# Fitting a nanobody to strands and loops on a DUF4237 protein

The site on this DUF4237 domain-containing protein from Eubacteriales posed a mixed chemical problem. Isoleucines, prolines and a tyrosine offered nonpolar surface, but among them lay hydroxyls, charged side chains and backbone groups. A binder had to cover the greasy parts without leaving polar atoms cut off from water and short of partners.

The target sequence was: MLGRLLSGKAIGTDELVVRDTKFLDADENIDWEKWAPNGGRVPGTIKENQTIPAGTIIDRYGSQWGKYTSPAGVPYEQRALPYIENPNAYHKYEVLKPIDNVTISEIAPAFEQVGAGIQYELPNNIKKLKELDYIKEIK

The starting nanobody was: QLQLVESGGGLVQAGGSMRLSCAASRNFFDYVVGWHRQAPGKQRELVAKIVVVFTSYADSVKGRFTISRDNTKNTVYLQMNSLKVEDTAVYYCAAYEFAAERTYWGQGTQVTVSS

Here is the predicted structure of the unmutated complex.
Amino acid sequence: MLGRLLSGKAIGTDELVVRDTKFLDADENIDWEKWAPNGGRVPGTIKENQTIPAGTIIDRYGSQWGKYTSPAGVPYEQRALPYIENPNAYHKYEVLKPIDNVTISEIAPAFEQVGAGIQYELPNNIKKLKELDYIKEIK
Amino acid sequence: QLQLVESGGGLVQAGGSMRLSCAASRNFFDYVVGWHRQAPGKQRELVAKIVVVFTSYADSVKGRFTISRDNTKNTVYLQMNSLKVEDTAVYYCAAYEFAAERTYWGQGTQVTVSS
């Protein structure tokens, strides 16, 4: 772990660190099935095949390889993430053309966070959507 | 910032229908948008709410009122059917923006239901 290497390389990174090791399985992977069943969705609130219109601002705490976003500014605890909040991992995107095939749901409580936010499960990861000009990163 | 303009109010007979519009000056798709009403001498009350794609209603209007939106026009509607005299009020559109932690209000539109 980079903690031992606190020379400037670890400080200010976008690394996601779990808040509590109890959220990990025996292989030290996040135990999503135990802590966030149903993909973190509140049953009965799942709306498939939705479209996010151009001009919408969405955000994410996480890498461009993920596909889960929220309306920009949803409070951190409402996202029910297992990580210590890291502002360097926060990214905001503008939707440039309509994104179809989005699953929208309310976020269930998980990882000792209240949940109750809204998540947009995009049809592809951020990197791919940027490559296809569906979104652009903004400040 | 965000400007909201309500329209569609007026005088209607009991049992009639009316549609209110709330036009926004920019995209507000993922804002929390609500219709509130205030009758003379009463507190303002939430009537209908849309949060992205999730709608909810006050018990007094369930089955009679429908909130909807047209994202191409940046507009949210309140369809009011089976109107009653007690629905008489000024109706306000409000939108909450998560990122700014701010609520924006329209000026209101009068709905008068005559018996």

All structures and outcomes here were predicted by computation, and none was measured. Numbering runs sequentially along each chain, with no antibody scheme, and residues belong to the nanobody unless assigned to the target. Each mutant was built on the best design so far, called the reference, and compared with it.

At the start, CDR1 lay against target residues P53 to T56, P71 and Y120. CDR2 covered the target's I104, I118 and their neighbours, while CDR3 met the target loop from P71 to V74.

## CDR1 and CDR2 around the target's Y120

The first mutant, F29V+V53Q, ranked far worse than the starting design. F29 had rested against target P53 and Y120, and V53 against target K47 and I104. The mutant could not be placed reliably, so its contacts were unknown. Removing an aromatic ring and putting an amide beside an isoleucine could each have spoiled nonpolar packing.

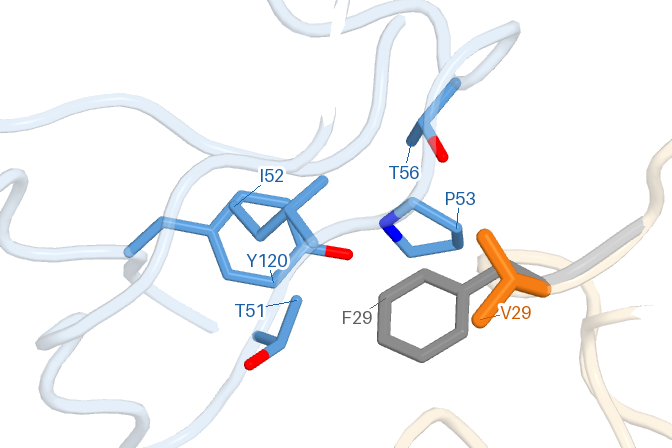
F29V laid onto the starting pose, with the old side chain gray, the new one orange, and target residues including P53 and Y120 blue. Each close-up shows one of several predicted models, with close polar atoms joined by dashes; the description keeps to bonds found in a majority of the models.

V51I+V52A ranked better and became the reference. I51 kept the contact with target I118, whereas A52 gave up valine's contacts with target I104 and I118 and only grazed Y120. Next door, V53 gained target Q50. The loop may have settled differently as bulk moved between adjacent positions, but the contacts did not clearly explain the gain.

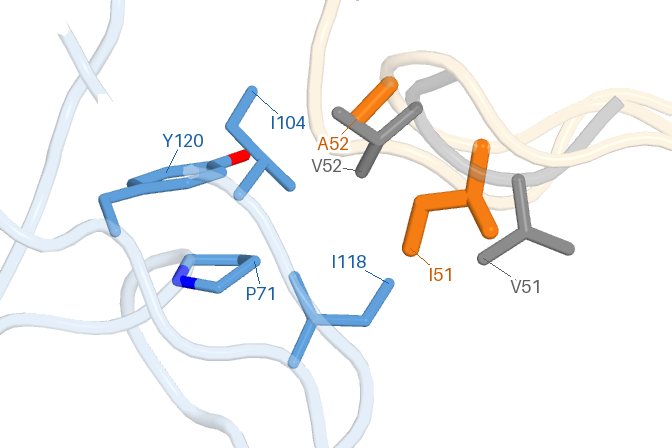
V51I+V52A beside target P71, I104, I118 and Y120.

With N27H+D30I, the design ranked far worse. N27 had hydrogen-bonded to the target's A54 backbone and to T56, and D30 had leaned on target T56 and P71. No dependable pose emerged afterwards. Histidine may not have reproduced the amide's geometry, and isoleucine brought pure hydrocarbon to a partly polar spot.

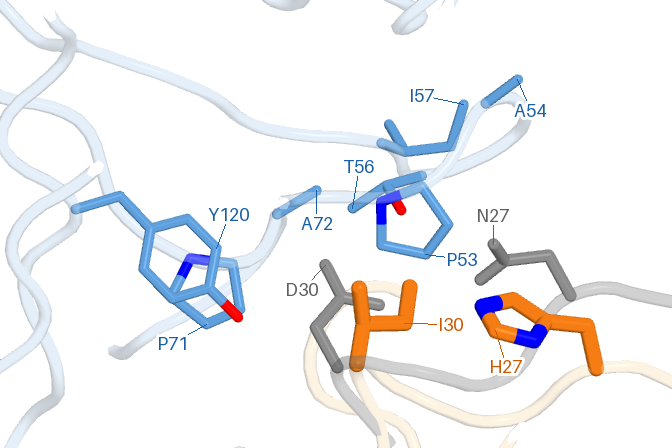
N27H+D30I near target A54, T56, P71 and Y120.

D30Y+I51L also ranked far worse. The contacts of D30 with target T56 and P71, and of I51 with target I118, gave way to an uncertain arrangement. Tyrosine may have been too large for aspartate's place, although leucine's different branching could also have mattered.

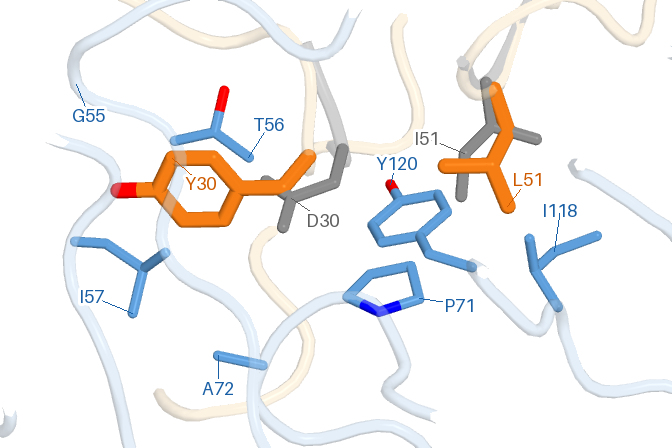
D30Y+I51L with target T56, P71, I118 and Y120.

Pairing the same leucine with a glycine, in F29G+I51L, gave another mutant that ranked far worse. It had no convincing placement on the target. Glycine left no side chain to cover target P53 and Y120 and probably loosened CDR1, but that effect could not be separated from the change beside target I118.

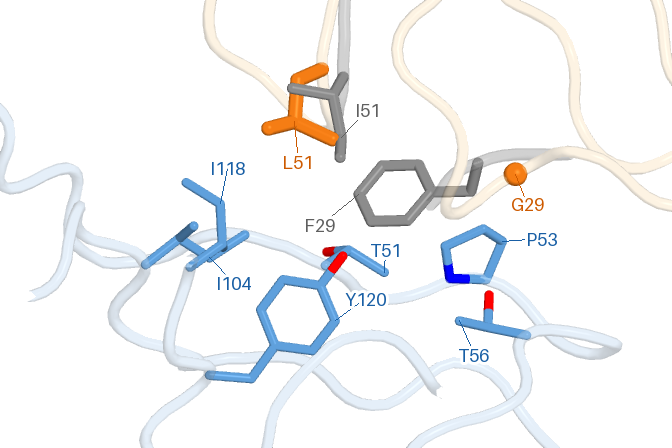
F29G+I51L among target P53, I104, I118 and Y120.

## The loops meeting near the target's P71

D30N+Y31F+A52V+F98Y ranked better, and all four substitutions were carried forward. Where D30 had simply touched target T56 and P71, N30 kept P71 and hydrogen-bonded to the target's I57 backbone and to Y120. An amide can donate hydrogen bonds as well as accept them, which plausibly suited this spot.

The restored V52 sat more fully against target Y120, and F29 gained target I52, while V53 lost target Q50. Y98 kept the old ring's contacts with target P71, G73 and V74 but not P75, and F31 had no steady contact. No single substitution could be given the credit.

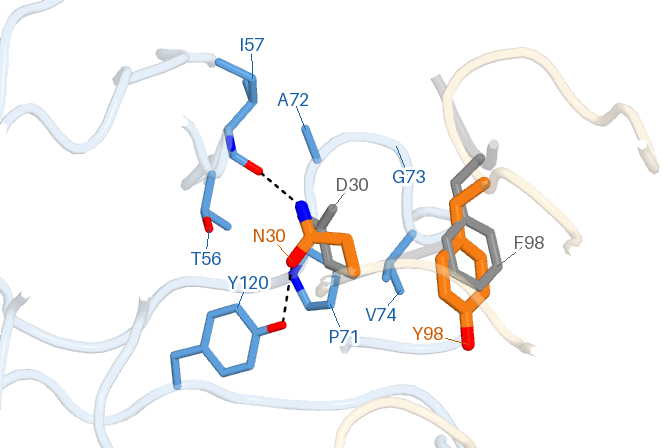
D30N and F98Y with target I57, P71, G73, V74 and Y120.

Against this new reference, N30T+Y98L ranked far worse. T30 still touched target P71 but made none of asparagine's hydrogen bonds, and L98 reached only target G73, losing P71 and V74. V52 picked up target I104 and I118, while F29 lost target I52. Threonine's hydroxyl probably lacked the reach of the amide, and leucine the broad face of the ring.

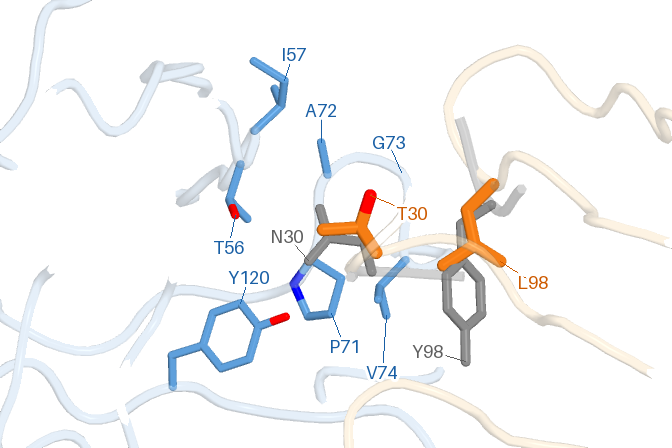
N30T+Y98L near target I57, P71, G73, V74 and Y120.

The mutant I51F+V53P+S56T+A99S ranked far worse too. Locally, little was lost: F51 added target P71 to I118, P53 kept target K47 and I104, position 56 stayed out of steady contact, and S99 only brushed the target, as alanine had. Elsewhere, however, F29, V52 and the N30 hydrogen bond all let go of target Y120. A bulkier, stiffer CDR2 may have shifted the binder off that tyrosine.

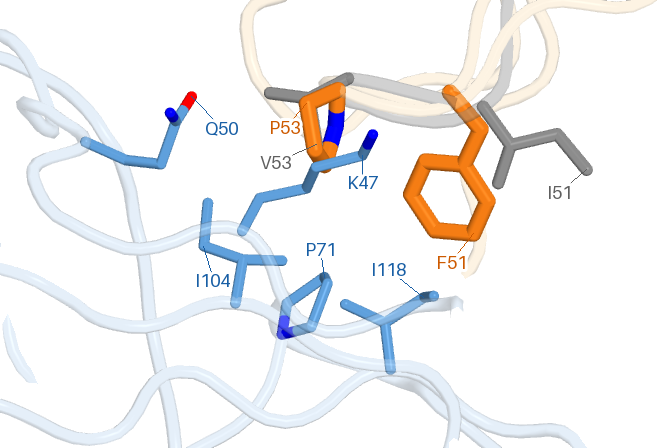
I51F and V53P beside target K47, P71, I104 and I118.

F31Y+Y98F+A99S+A100P ranked worse, though by a smaller margin. F98 held target P71 and G73 but lost V74, and S99 settled against target G73. Contact with target I118 passed from I51 to V52. Positions 31 and 100 had no steady partner before or after, so any effect they had was presumably through loop shape. These modest shifts did not single out a cause.

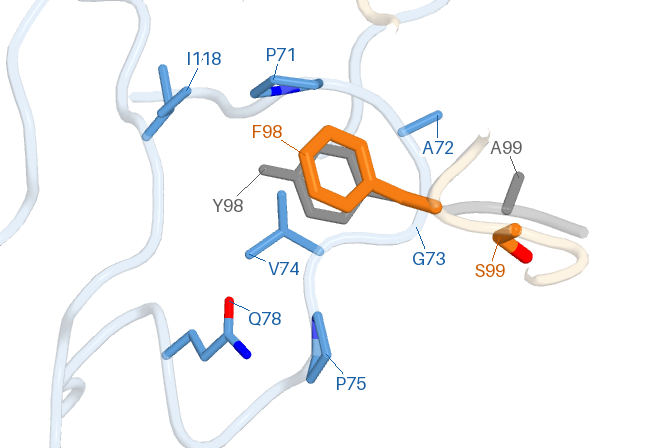
Y98F and A99S along the target loop from P71 to P75.

Next came V53P+S56T+A99S+A100P, which ranked far worse. The substituted positions showed no change in contacts, with P53 still against target K47 and I104. Yet N30 again lost its hydrogen bond to target Y120, and V52 again left that ring, this time without I51F. Proline's constraint on the CDR2 backbone was a reasonable suspect, although S56T and A99S were also common to both mutants.

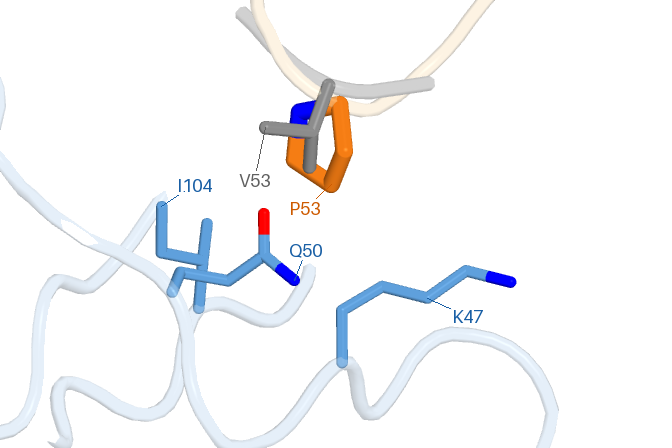
V53P with target K47, Q50 and I104.

## CDR2 and its neighbours across the target's strands

N30I+V52W ranked far worse than the reference. N30 had bonded to the target's I57 backbone and Y120, and V52 had lain against the same tyrosine. The mutant's position was too uncertain to read. Isoleucine's side chain could not supply those bonds, and tryptophan may have crowded the space around the ring.

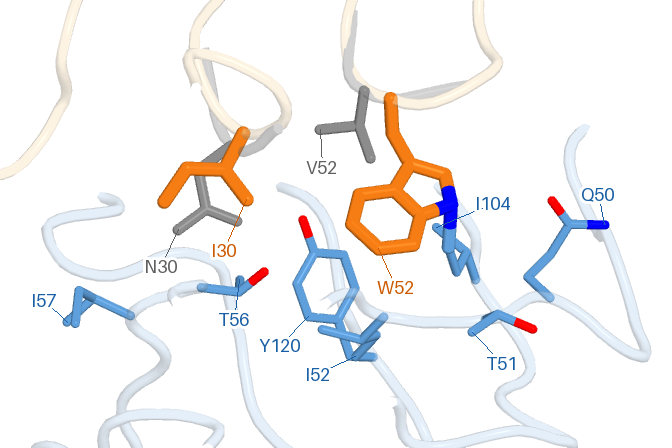
N30I+V52W near target I57, I104 and Y120.

The combination F29M+N30L+V52K+F54S likewise ranked far worse. It yielded no trustworthy complex. F54 had spread across target T45, K47, I104, S105, E106 and I118, a surface that serine could hardly cover. The mutant also removed the F29 ring and N30 amide and put a charge at position 52, all beside target Y120, so several causes were plausible.

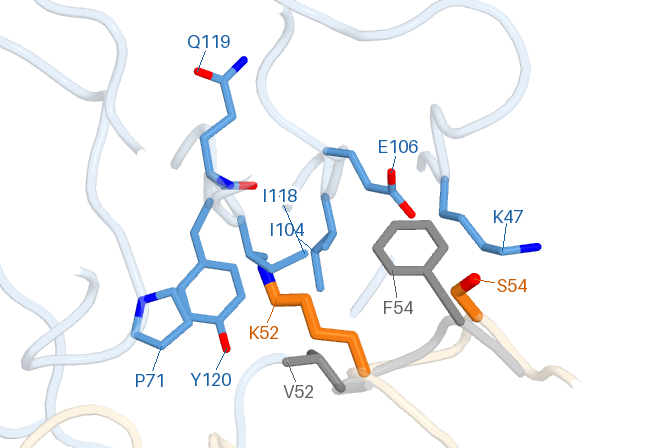
V52K and F54S laid onto the reference pose, with target K47, I104, E106, I118 and Y120.

For N30D+I51F+V53A+A99S, the ranking was again far worse. D30 kept the hydrogen bond to target Y120 but lost the one to the I57 backbone, as would be expected if that bond needed a donor. A53 retained target K47 but fell short of I104, and S99 touched target A72. F51 reached target P71 while Y98 lost it, suggesting competition between the rings, and N27 lost its bond to target T56.

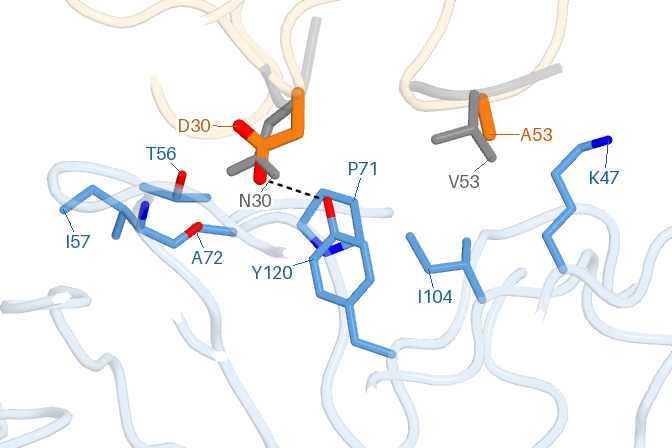
N30D and V53A with target K47, I57, P71, I104 and Y120.

V52W+F54Y ranked far worse. Its new contacts looked attractive: W52 extended from target Y120 to P71 and I118 and hydrogen-bonded to Y120, while Y54 bonded to the target's T45 backbone, though it lost S105. However, I51 came off target I118 and Y98 came off target P71. The tryptophan seemed to take over surface that other binder residues had already covered.

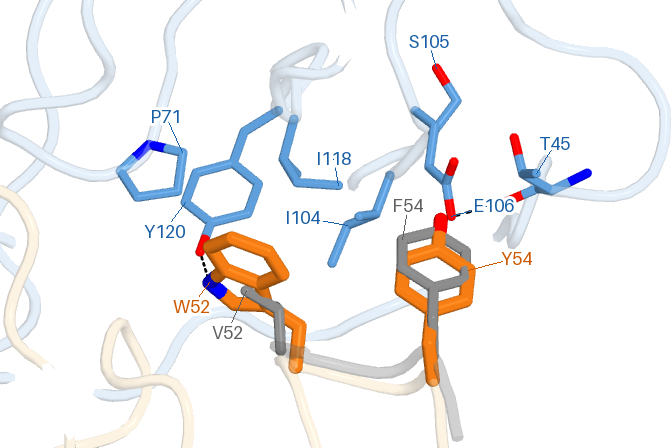
V52W+F54Y against target T45, P71, I104, I118 and Y120.

I51V+R102T ranked better and took over as the reference. The smaller V51 still met target I118, and V52 gained target I104, perhaps because trimming its neighbour let CDR2 sit closer. Neither arginine nor threonine at CDR3 position 102 had a steady target contact. Removing that charge could still have helped indirectly, so the gain belonged to the pair.

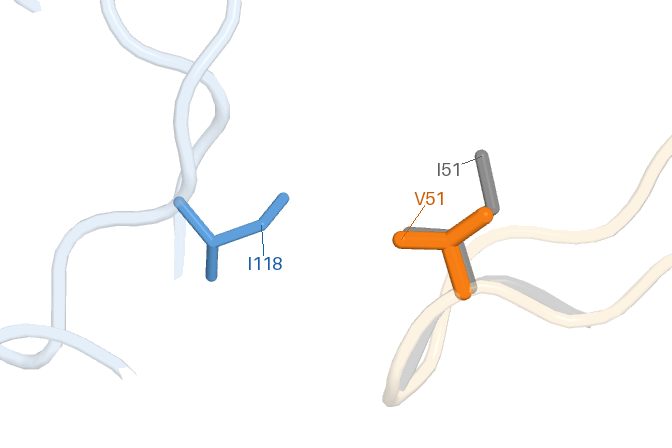
I51V beside target I118.

## The flanks of the site and the CDR3 contact

N27Y+F54L ranked far worse than the updated reference. Y27 stayed against target G55 but lost asparagine's hydrogen bonds to the target's A54 backbone and T56. L54 kept target T45, K47 and E106 while losing I104, S105 and I118. Leucine, though nonpolar, apparently could not span the patch as phenylalanine had.

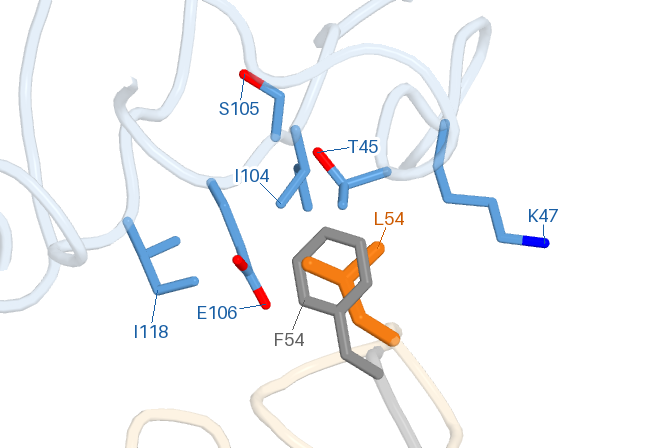
F54L with target T45, K47, I104, S105, E106 and I118.

The substitutions V52L+A99E also gave a far worse ranking. Where alanine had only skimmed target A72 and G73, E99 lay against them and formed a salt bridge with target K92. Meanwhile, L52 kept target I118 and Y120 but lost I104, V51 lost target I118, V53 lost target I104, and F54 lost target E106. The longer leucine may have unseated CDR2, at a cost that a peripheral ion pair could not repay.

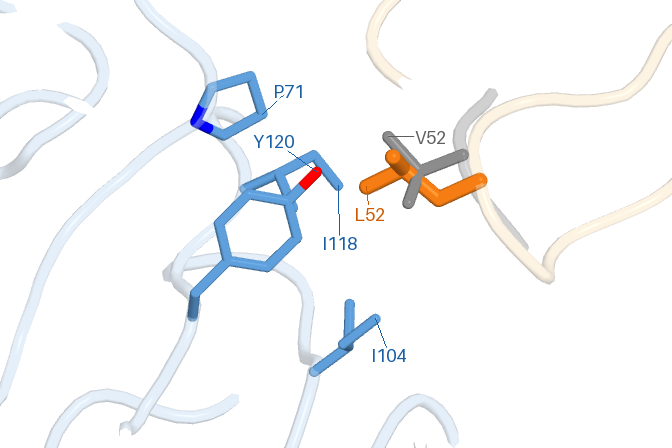
V52L among target P71, I104, I118 and Y120.

N30Y+Y98V ranked far worse. Its docking was too uncertain to assign new contacts. The mutant replaced the amide that had linked the target's I57 backbone and Y120, and removed the ring that had covered target P71, G73 and V74. Too much bulk at the first position and too little at the second was a plausible reading.

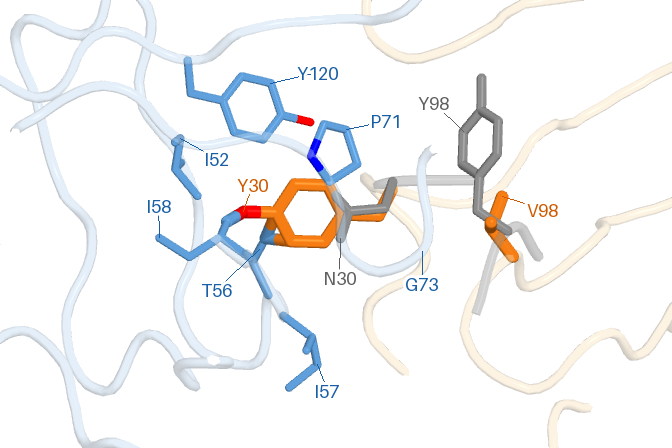
N30Y+Y98V near target I57, P71, G73 and Y120.

## The whole interface

The best design overall was the one produced by I51V+R102T. It ranked far better than the start, and its interface was predicted with confidence. Positions 51 and 52 had both returned to valine, leaving D30N+Y31F+F98Y+R102T as the net change.

Its sequence was: QLQLVESGGGLVQAGGSMRLSCAASRNFFNFVVGWHRQAPGKQRELVAKIVVVFTSYADSVKGRFTISRDNTKNTVYLQMNSLKVEDTAVYYCAAYEYAAETTYWGQGTQVTVSS

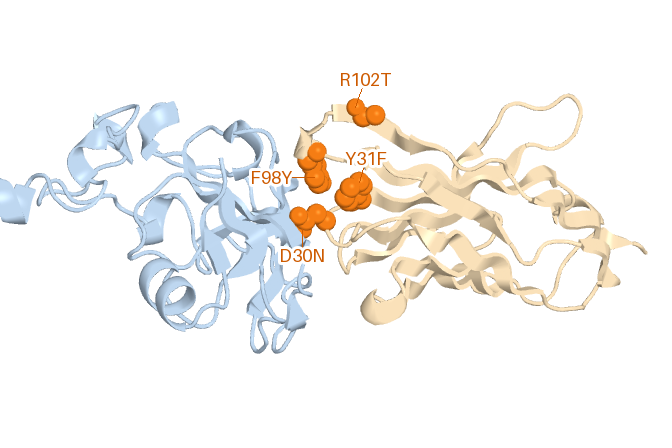
The final complex, with the target pale blue, the binder pale orange, and side chains that differ from the start as orange spheres.

The predictions favored a binder with compact amides and an aromatic ring in CDR1: N27 for the target's A54 backbone and T56, N30 for the target's I57 backbone and Y120, and F29 over target I52, P53 and Y120. In CDR2 they favored small, branched, nonpolar side chains at 51 to 53 against target I104, I118 and Y120, followed by F54 reaching from target T45 and K47 to the strands. In CDR3 they favored an aromatic ring at 98, tyrosine in the best design, along target P71, G73 and V74.

Because substitutions always came in groups, the things to avoid were inferences too. Mutants ranked worse when they removed the rings at 29, 54 or 98, replaced N27, put bulky or nonpolar residues at 30, placed leucine or phenylalanine at 51, exceeded valine's size at 52, or replaced V53. In these models, an added hydrogen bond or salt bridge did not make up for disturbing the fit around the target's isoleucines and Y120.